# Designing a nanobody against a putative Se/S carrier protein

The target is the putative Se/S carrier protein-like domain-containing protein from Eubacteriales.

Target sequence: MPYQETFDILSFRSRQHALHFAQILQDQGIPTQVMSTPKEVAVGCGLSLRFSPYMTGRILPLCRQYNTPVIGCYHVARMGANTIITRIPL

Starting nanobody, numbered sequentially along the chain: EVQLVESGGGLVQPGGSLTLSCAASGFTFSINVMAWYRQAPGKKRELVAGVDPDGDTFYMDSVKGRFTISRDNAKNSVYLQMNSLRAEDTAVYYCAAWGSTGSSGNYWGQGTLVTVSS

Folding the sequences together gives this model.
Amino acid sequence: MPYQETFDILSFRSRQHALHFAQILQDQGIPTQVMSTPKEVAVGCGLSLRFSPYMTGRILPLCRQYNTPVIGCYHVARMGANTIITRIPL
Amino acid sequence: EVQLVESGGGLVQPGGSLTLSCAASGFTFSINVMAWYRQAPGKKRELVAGVDPDGDTFYMDSVKGRFTISRDNAKNSVYLQMNSLRAEDTAVYYCAAWGSTGSSGNYWGQGTLVTVSS
């Protein structure tokens, strides 16, 4: 079986919004990584937040609570050389 | 242990310049977004400028054209060149790191005071 890597990301209109929300998640104790937006997603400001899919159910309500201007949320699955991107409804 | 140590703050007249430095240790510097924040008395801490791992920079509107952020991955350091300083720039300036170290807490230094006054 090919190796599989899966994670979710949020993309943002600006780097300021991405870092602002990263601080909110850090203050809540929610593990997340600030990273360059994957080329396959090709939307937003160039910075995204990466996190475990198990955390998405906690994170998306916080986006609404804080009125964070997100572009989208995506499930990323990497299997060998292939990347599959699935949009997650906000 | 993650450490961020700011230096270069001081008293400067309006129109003057200062360079802030931040030396980092305890994490993989090159993959982190590095940023400067500031906090004026009675105000919330606000993002001033940042530089991502690819070297792309971004700034709050009020400092664009006056401030320049840069990074030196070989020295694990980030700098903020502040020109045309104004009284409203008076604040404690903090260096911050964002990246794969998404645990809580102490991703800022202790701050360096910049006072812009006659």

None of these binders has been made or tested, and every structure and outcome is computed.

## CDR2 and CDR3

Problem: With the starting nanobody as the reference, what does the CDR2 substitution F58L do?

Solution: The variant ranks far lower. Binder F58 rests against target R15, Q16, L19 and L47, whereas the leucine variant has no reliably predicted binding position. Leucine is also hydrophobic, but probably cannot cover this patch as a flat ring does.

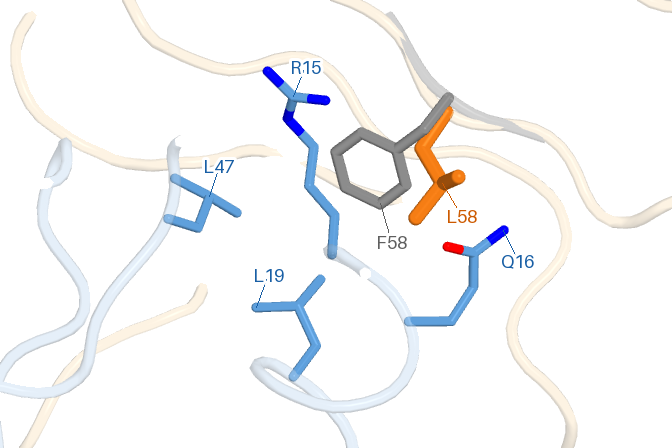
F58L is overlaid on the reference pose, with the old side chain gray, the new one orange and target R15, Q16, L19 and L47 blue. The close-ups each come from a single predicted structure, whose polar contacts are dashed; a bond that most other predictions lack is treated as absent in the text.

Problem: How does D52L in CDR2 fare together with S100T in CDR3?

Solution: The pair is predicted to be very damaging. In the reference, binder D52 forms a salt bridge with target R15, and binder S100 grazes target Q33. The variant's placement is uncertain. Losing the charge pair is a plausible cause, although neither substitution is isolated.

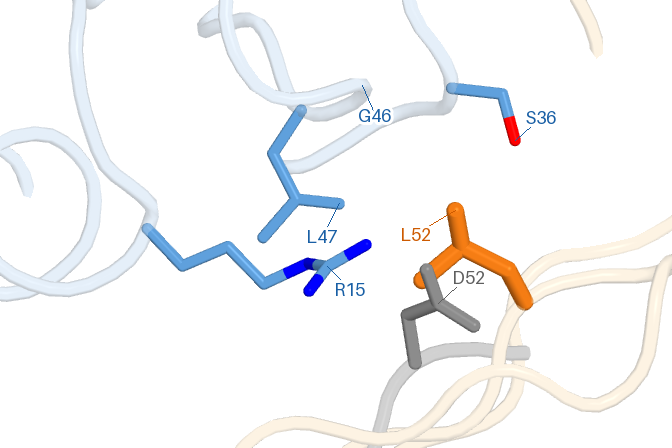
D52L is shown with target R15, S36, G46 and L47.

Problem: What follows from T57A in CDR2?

Solution: This variant ranks lower. Binder T57 has no consistent target contact here, yet alanine leaves the pose unresolved. The contacts do not explain this, though the branched threonine may support the local backbone.

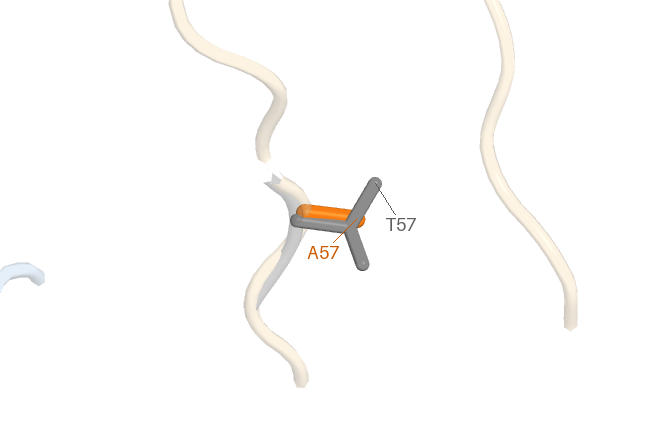
T57A is overlaid on the reference pose, with no target residue near enough to draw.

Problem: What happens when F58L is combined with S100T?

Solution: The result is a much poorer predicted binder. No dependable pose replaces the ring's packing and the serine's light touch on target Q33. F58L alone behaves similarly, so the effect of threonine remains unknown.

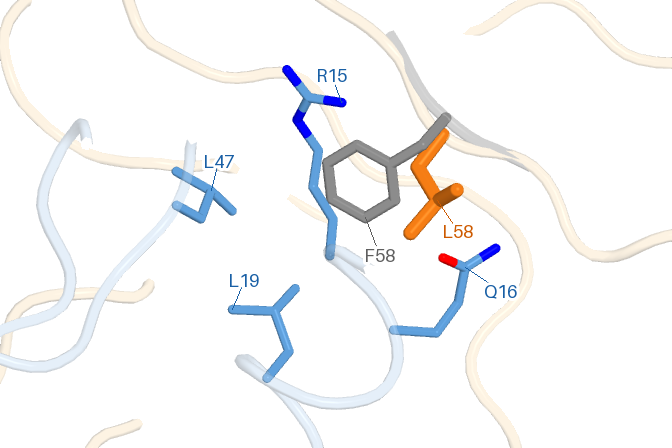
F58L is overlaid on the reference pose beside target R15, Q16, L19 and L47.

Problem: How does F58Y compare with the reference?

Solution: It is expected to be a much weaker binder. Tyrosine retains the ring that lies on target R15, Q16, L19 and L47, but the variant has no trustworthy placement. The added hydroxyl may be awkward to fit or bury there.

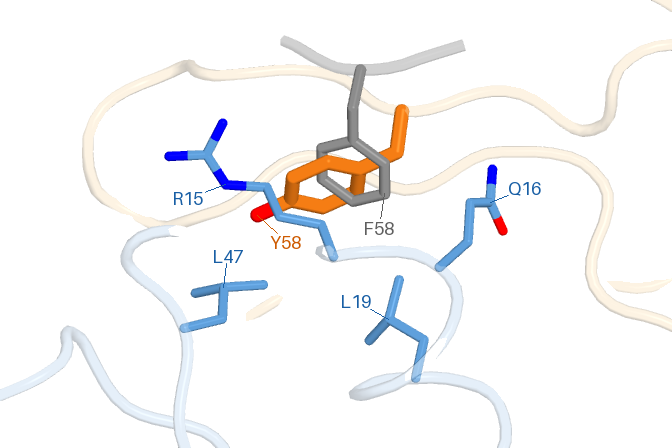
F58Y is shown with target R15, Q16, L19 and L47.

Problem: How does F58L fare alongside G102P in CDR3?

Solution: The variant ranks far lower. Binder G102 has no regular contact to lose, but the F58 ring is gone, and the nanobody cannot be placed reliably. Proline does not make up for that loss.

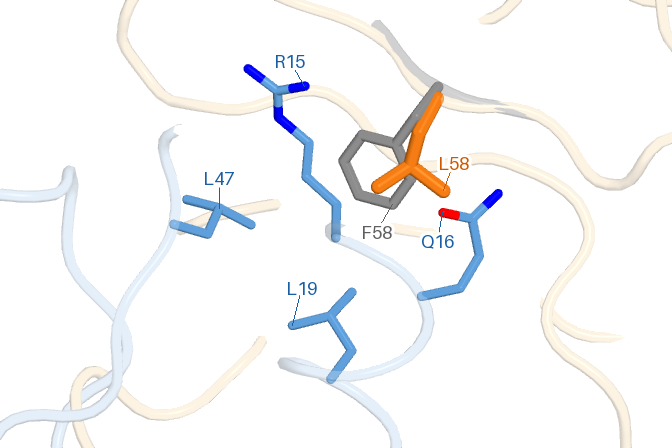
F58L is superimposed on the reference pose near target R15, Q16, L19 and L47.

Problem: What do G102P and S103K, both in CDR3, do together?

Solution: They give a much better predicted binder, which becomes the reference. Where glycine had no lasting contact, binder P102 lies against target Q33 and R50. Position 103 has no consistent partner as either serine or lysine.

The framework also engages: binder Y37 hydrogen-bonds to the backbone of target L19 and leans on Q23, while binder R45 gains a backbone hydrogen bond with target Q23. Proline may stiffen the loop in a shape that suits this surface, but the gain belongs to the pair, and both are carried forward.

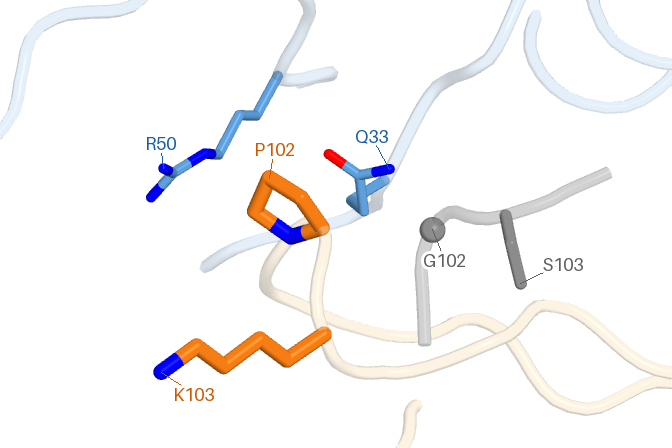
G102P and S103K are shown with target Q33 and R50, the earlier binder overlaid on the new pose.

Problem: On this reference, what is the effect of P102M with N106S in CDR3?

Solution: The variant ranks lower. Methionine only brushes target Q33, giving up proline's packing on Q33 and R50. Binder position 106 trades a hydrogen bond to the target T32 backbone for one to Q26. Binder Y37 also loses its hold on target L19 and Q23, and binder V33 leaves L19. Either substitution could be responsible.

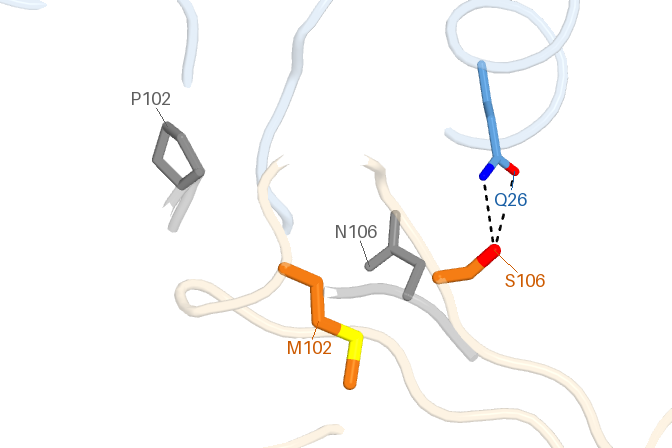
P102M and N106S are shown with target Q26, the earlier binder overlaid on the new pose.

Problem: What does W98L do in CDR3?

Solution: It is predicted to be very damaging. Binder W98 spans target L19, A22, Q23 and Q26 on a helix and V34 on a strand. With leucine, the pose is uncertain, probably because the smaller side chain cannot bridge both surfaces.

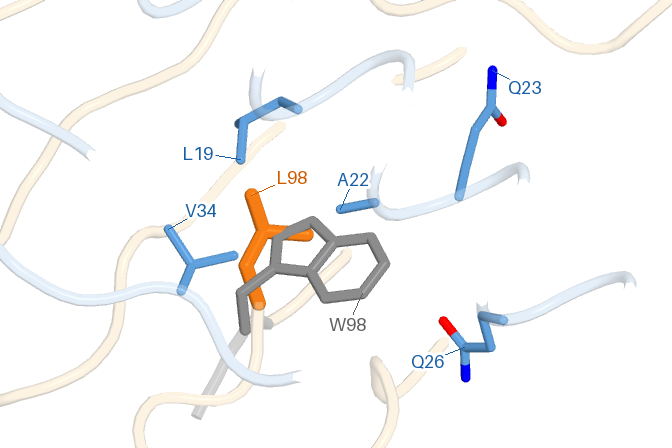
W98L is overlaid on the reference pose with target L19, A22, Q23, Q26 and V34.

Problem: How does F58L fare with P102 and K103 in place?

Solution: It again ranks far lower. The ring's packing on target R15, Q16, L19 and L47 gives way to an unresolved pose, suggesting that the added CDR3 and framework contacts cannot stand in for it.

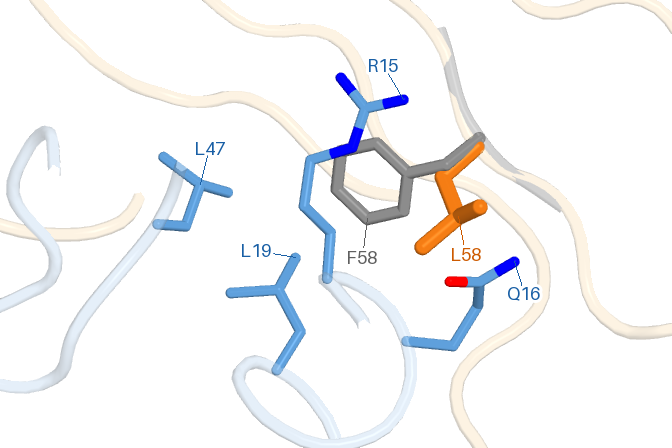
F58L is laid over the reference pose next to target R15, Q16, L19 and L47.

Problem: What follows from S100N in CDR3?

Solution: The variant is expected to be a much weaker binder. In this reference, binder S100 sits against target M35; asparagine instead hydrogen-bonds to target Q33. Binder N106 gains hydrogen bonds to target Q26, but binder Y37 loses target L19 and Q23, and binder V33 loses L19. The larger side chain may tilt the nanobody away from the helix, at a cost the new bonds do not repay.

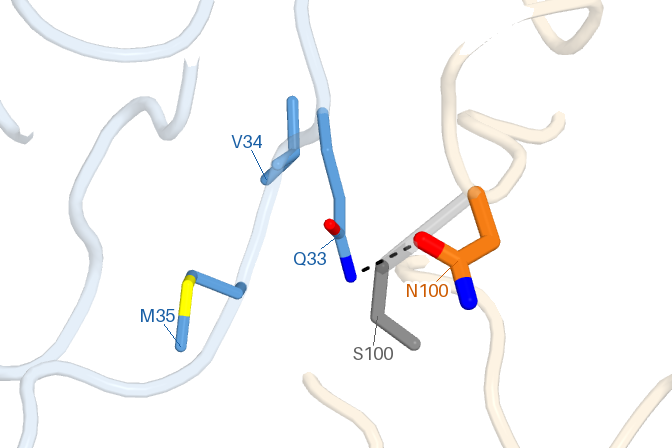
S100N is shown with target Q33, V34 and M35.

## CDR1 and the neighboring loops

Problem: What does N32Y do in CDR1?

Solution: It ranks far higher and becomes the reference, keeping P102 and K103. Neither asparagine nor tyrosine touches the target consistently, so the contacts do not explain the gain. The ring might help organize the binder's own loops.

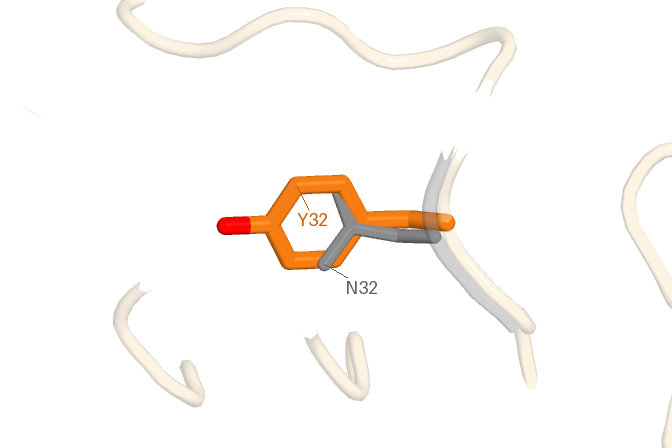
N32Y is shown, with no target residue near enough to draw.

Problem: How does F58I with P102Y compare with this reference?

Solution: It is a poorer predicted binder. Isoleucine keeps target R15 and Q16 but misses L19 and L47. Tyrosine only skims target E5, Q33 and R50, where proline rested on the latter two. Binder V33, R45 and W98 also lose contacts with target L47, Q23 and L19, respectively. Both sites seem to fit less closely, and their effects cannot be separated.

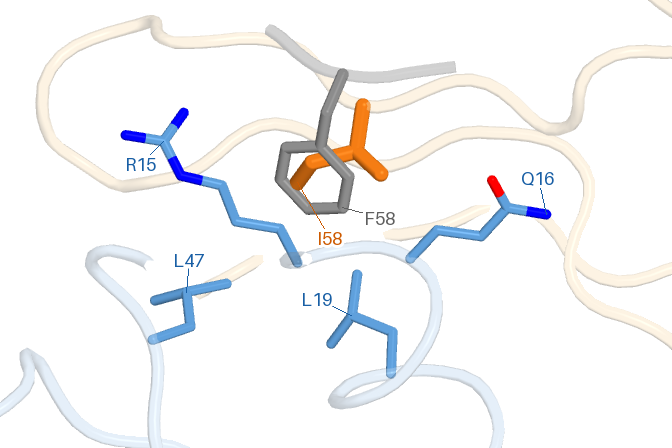
F58I is shown with target R15, Q16, L19 and L47.

Problem: What is the effect of F58N?

Solution: The substitution is predicted to be very damaging. Of the ring's partners, asparagine keeps only target R15. The nanobody shifts, and binder R45, T57 and Y59 lose backbone hydrogen bonds with target Q23, R15 and Q16, respectively. A small polar amide is probably a poor match for the target's leucines.

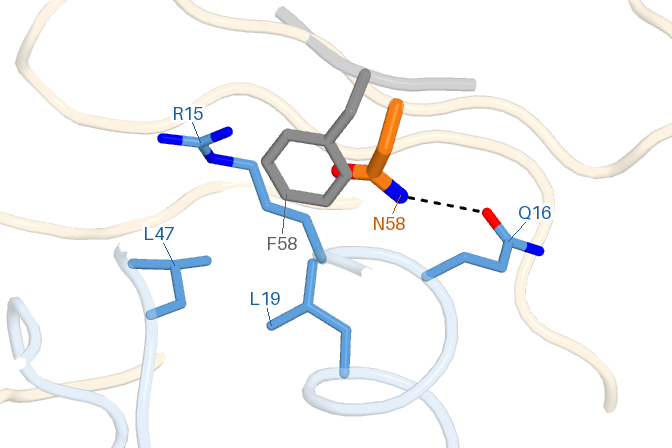
F58N is shown with target R15, Q16, L19 and L47.

Problem: What happens with P102I and N106G together?

Solution: The variant ranks lower. Proline's packing on target Q33 and R50 shrinks to a glancing contact with Q33. Binder position 106 exchanges its bond to the target T32 backbone for a backbone hydrogen bond with Q26. Binder Y37 gains packing on target L19, and binder S100 a backbone pairing with target V34. Greater loop flexibility might offset these gains, but neither substitution is isolated.

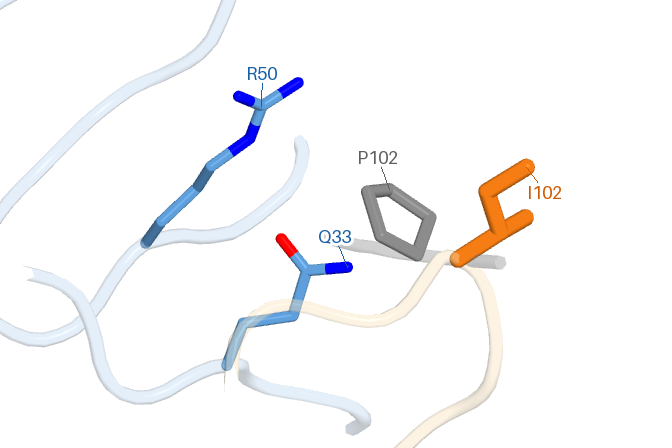
P102I is shown with target Q33 and R50.

Problem: How does P102D fare?

Solution: It is a much poorer predicted binder. Aspartate leaves target Q33 and R50 and just reaches Q26 as the pose moves. Binder D54, D56 and T101 gain contacts with target S36, R15 and A22, respectively, but binder Y37 and R45 lose contacts along the helix. No salt bridge forms with target R50, suggesting that proline's shape matters more here than a complementary charge.

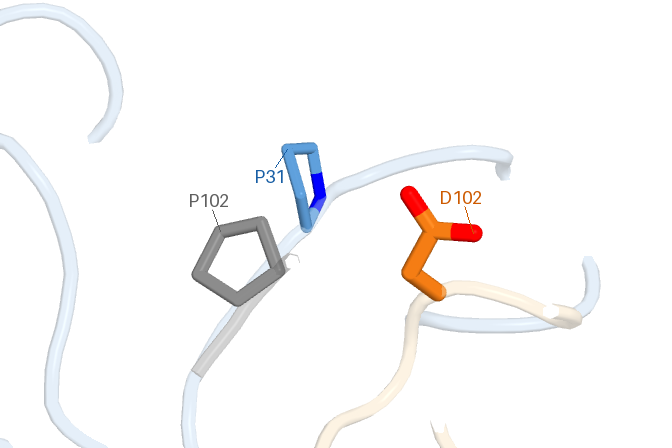
P102D is shown with target P31, the earlier binder overlaid on the new pose.

Problem: What does D56N do in CDR2?

Solution: It is predicted to be tolerated, ranking about level, and the reference keeps D56. Both side chains only graze target R15, so this charge appears dispensable. Binder T57 loses its backbone hydrogen bond with R15 at no evident cost.

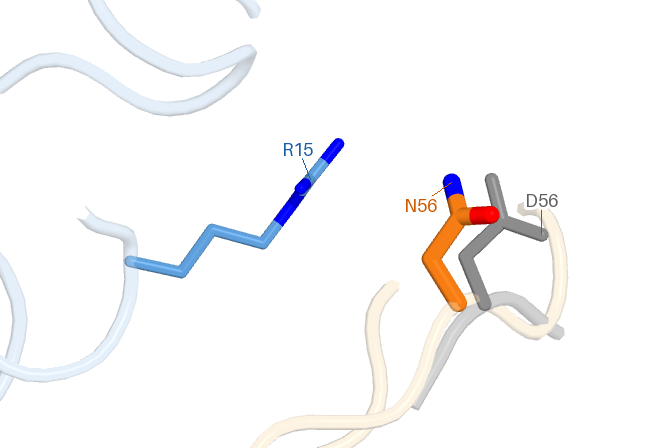
D56N is shown with target R15.

Problem: What follows from V33L in CDR1?

Solution: The variant is expected to be a weaker binder. Valine rests on target L47, and leucine reaches L19 as well, but binder P102 loses its packing on target Q33. The extra bulk may nudge CDR3 out of place.

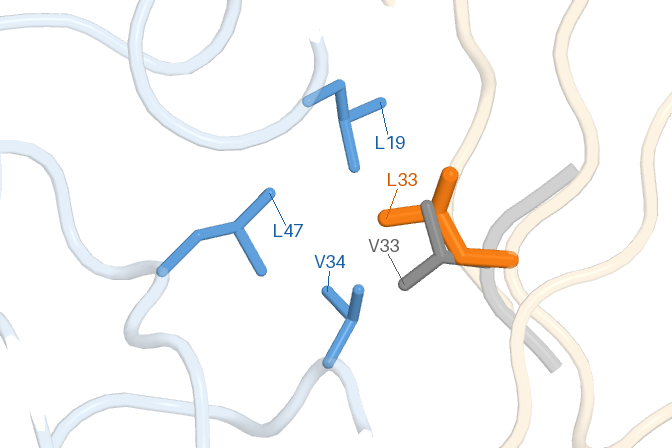
V33L is shown with target L19, V34 and L47.

Problem: How does F58Y fare with Y32, P102 and K103 present?

Solution: It ranks lower. Tyrosine keeps the ring's contacts with target R15, Q16, L19 and L47, while binder T57 loses its backbone hydrogen bond with R15. D56N loses that bond without penalty, so the cost of accommodating the hydroxyl is a likelier explanation.

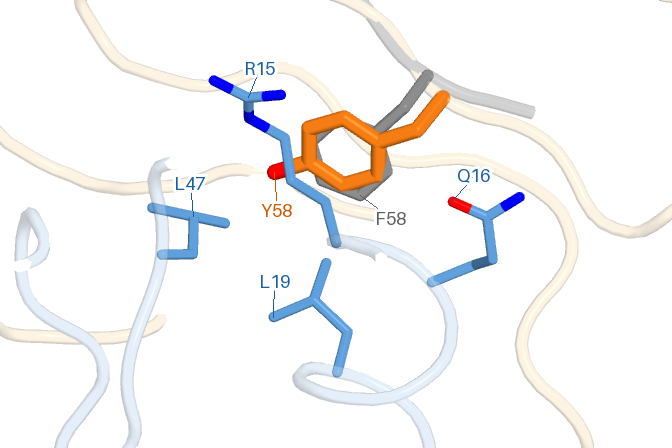
F58Y is shown beside target R15, Q16, L19 and L47.

## The whole interface

The best design carries N32Y, G102P and S103K. It ranks far higher than the starting nanobody, and its interface is predicted with confidence.

Final sequence: EVQLVESGGGLVQPGGSLTLSCAASGFTFSIYVMAWYRQAPGKKRELVAGVDPDGDTFYMDSVKGRFTISRDNAKNSVYLQMNSLRAEDTAVYYCAAWGSTPKSGNYWGQGTLVTVSS

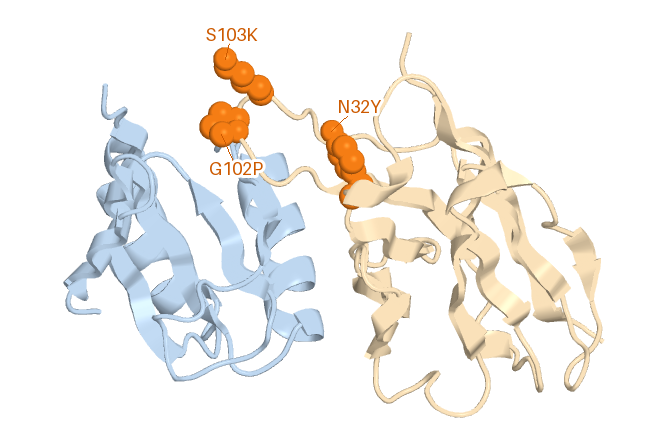
The final complex has the target in pale blue and the binder in pale orange, with the substituted side chains as orange spheres.

The predictions favor two aromatic anchors in the binder: F58 against target R15, Q16, L19 and L47, and W98 between the helix and target V34. They also favor a compact CDR3, with S100 on target M35 and P102 on target Q33 and R50. Binder Y32 is advantageous without steady contact, while K103 is supported only in combination with P102.

Polar contacts surround these anchors. Binder D52 and R45 form salt bridges with target R15 and D27, and binder Y37, G99 and N106 hydrogen-bond to the backbones of target L19, V34 and T32, respectively. Binder position 56 accepts aspartate or asparagine.

The predictions argue against replacing F58, even with tyrosine, shrinking W98, or enlarging V33 or S100. They likewise disfavor T57A and the variants that give up D52 or P102. New contacts seem worth little when they displace the framework from the target helix.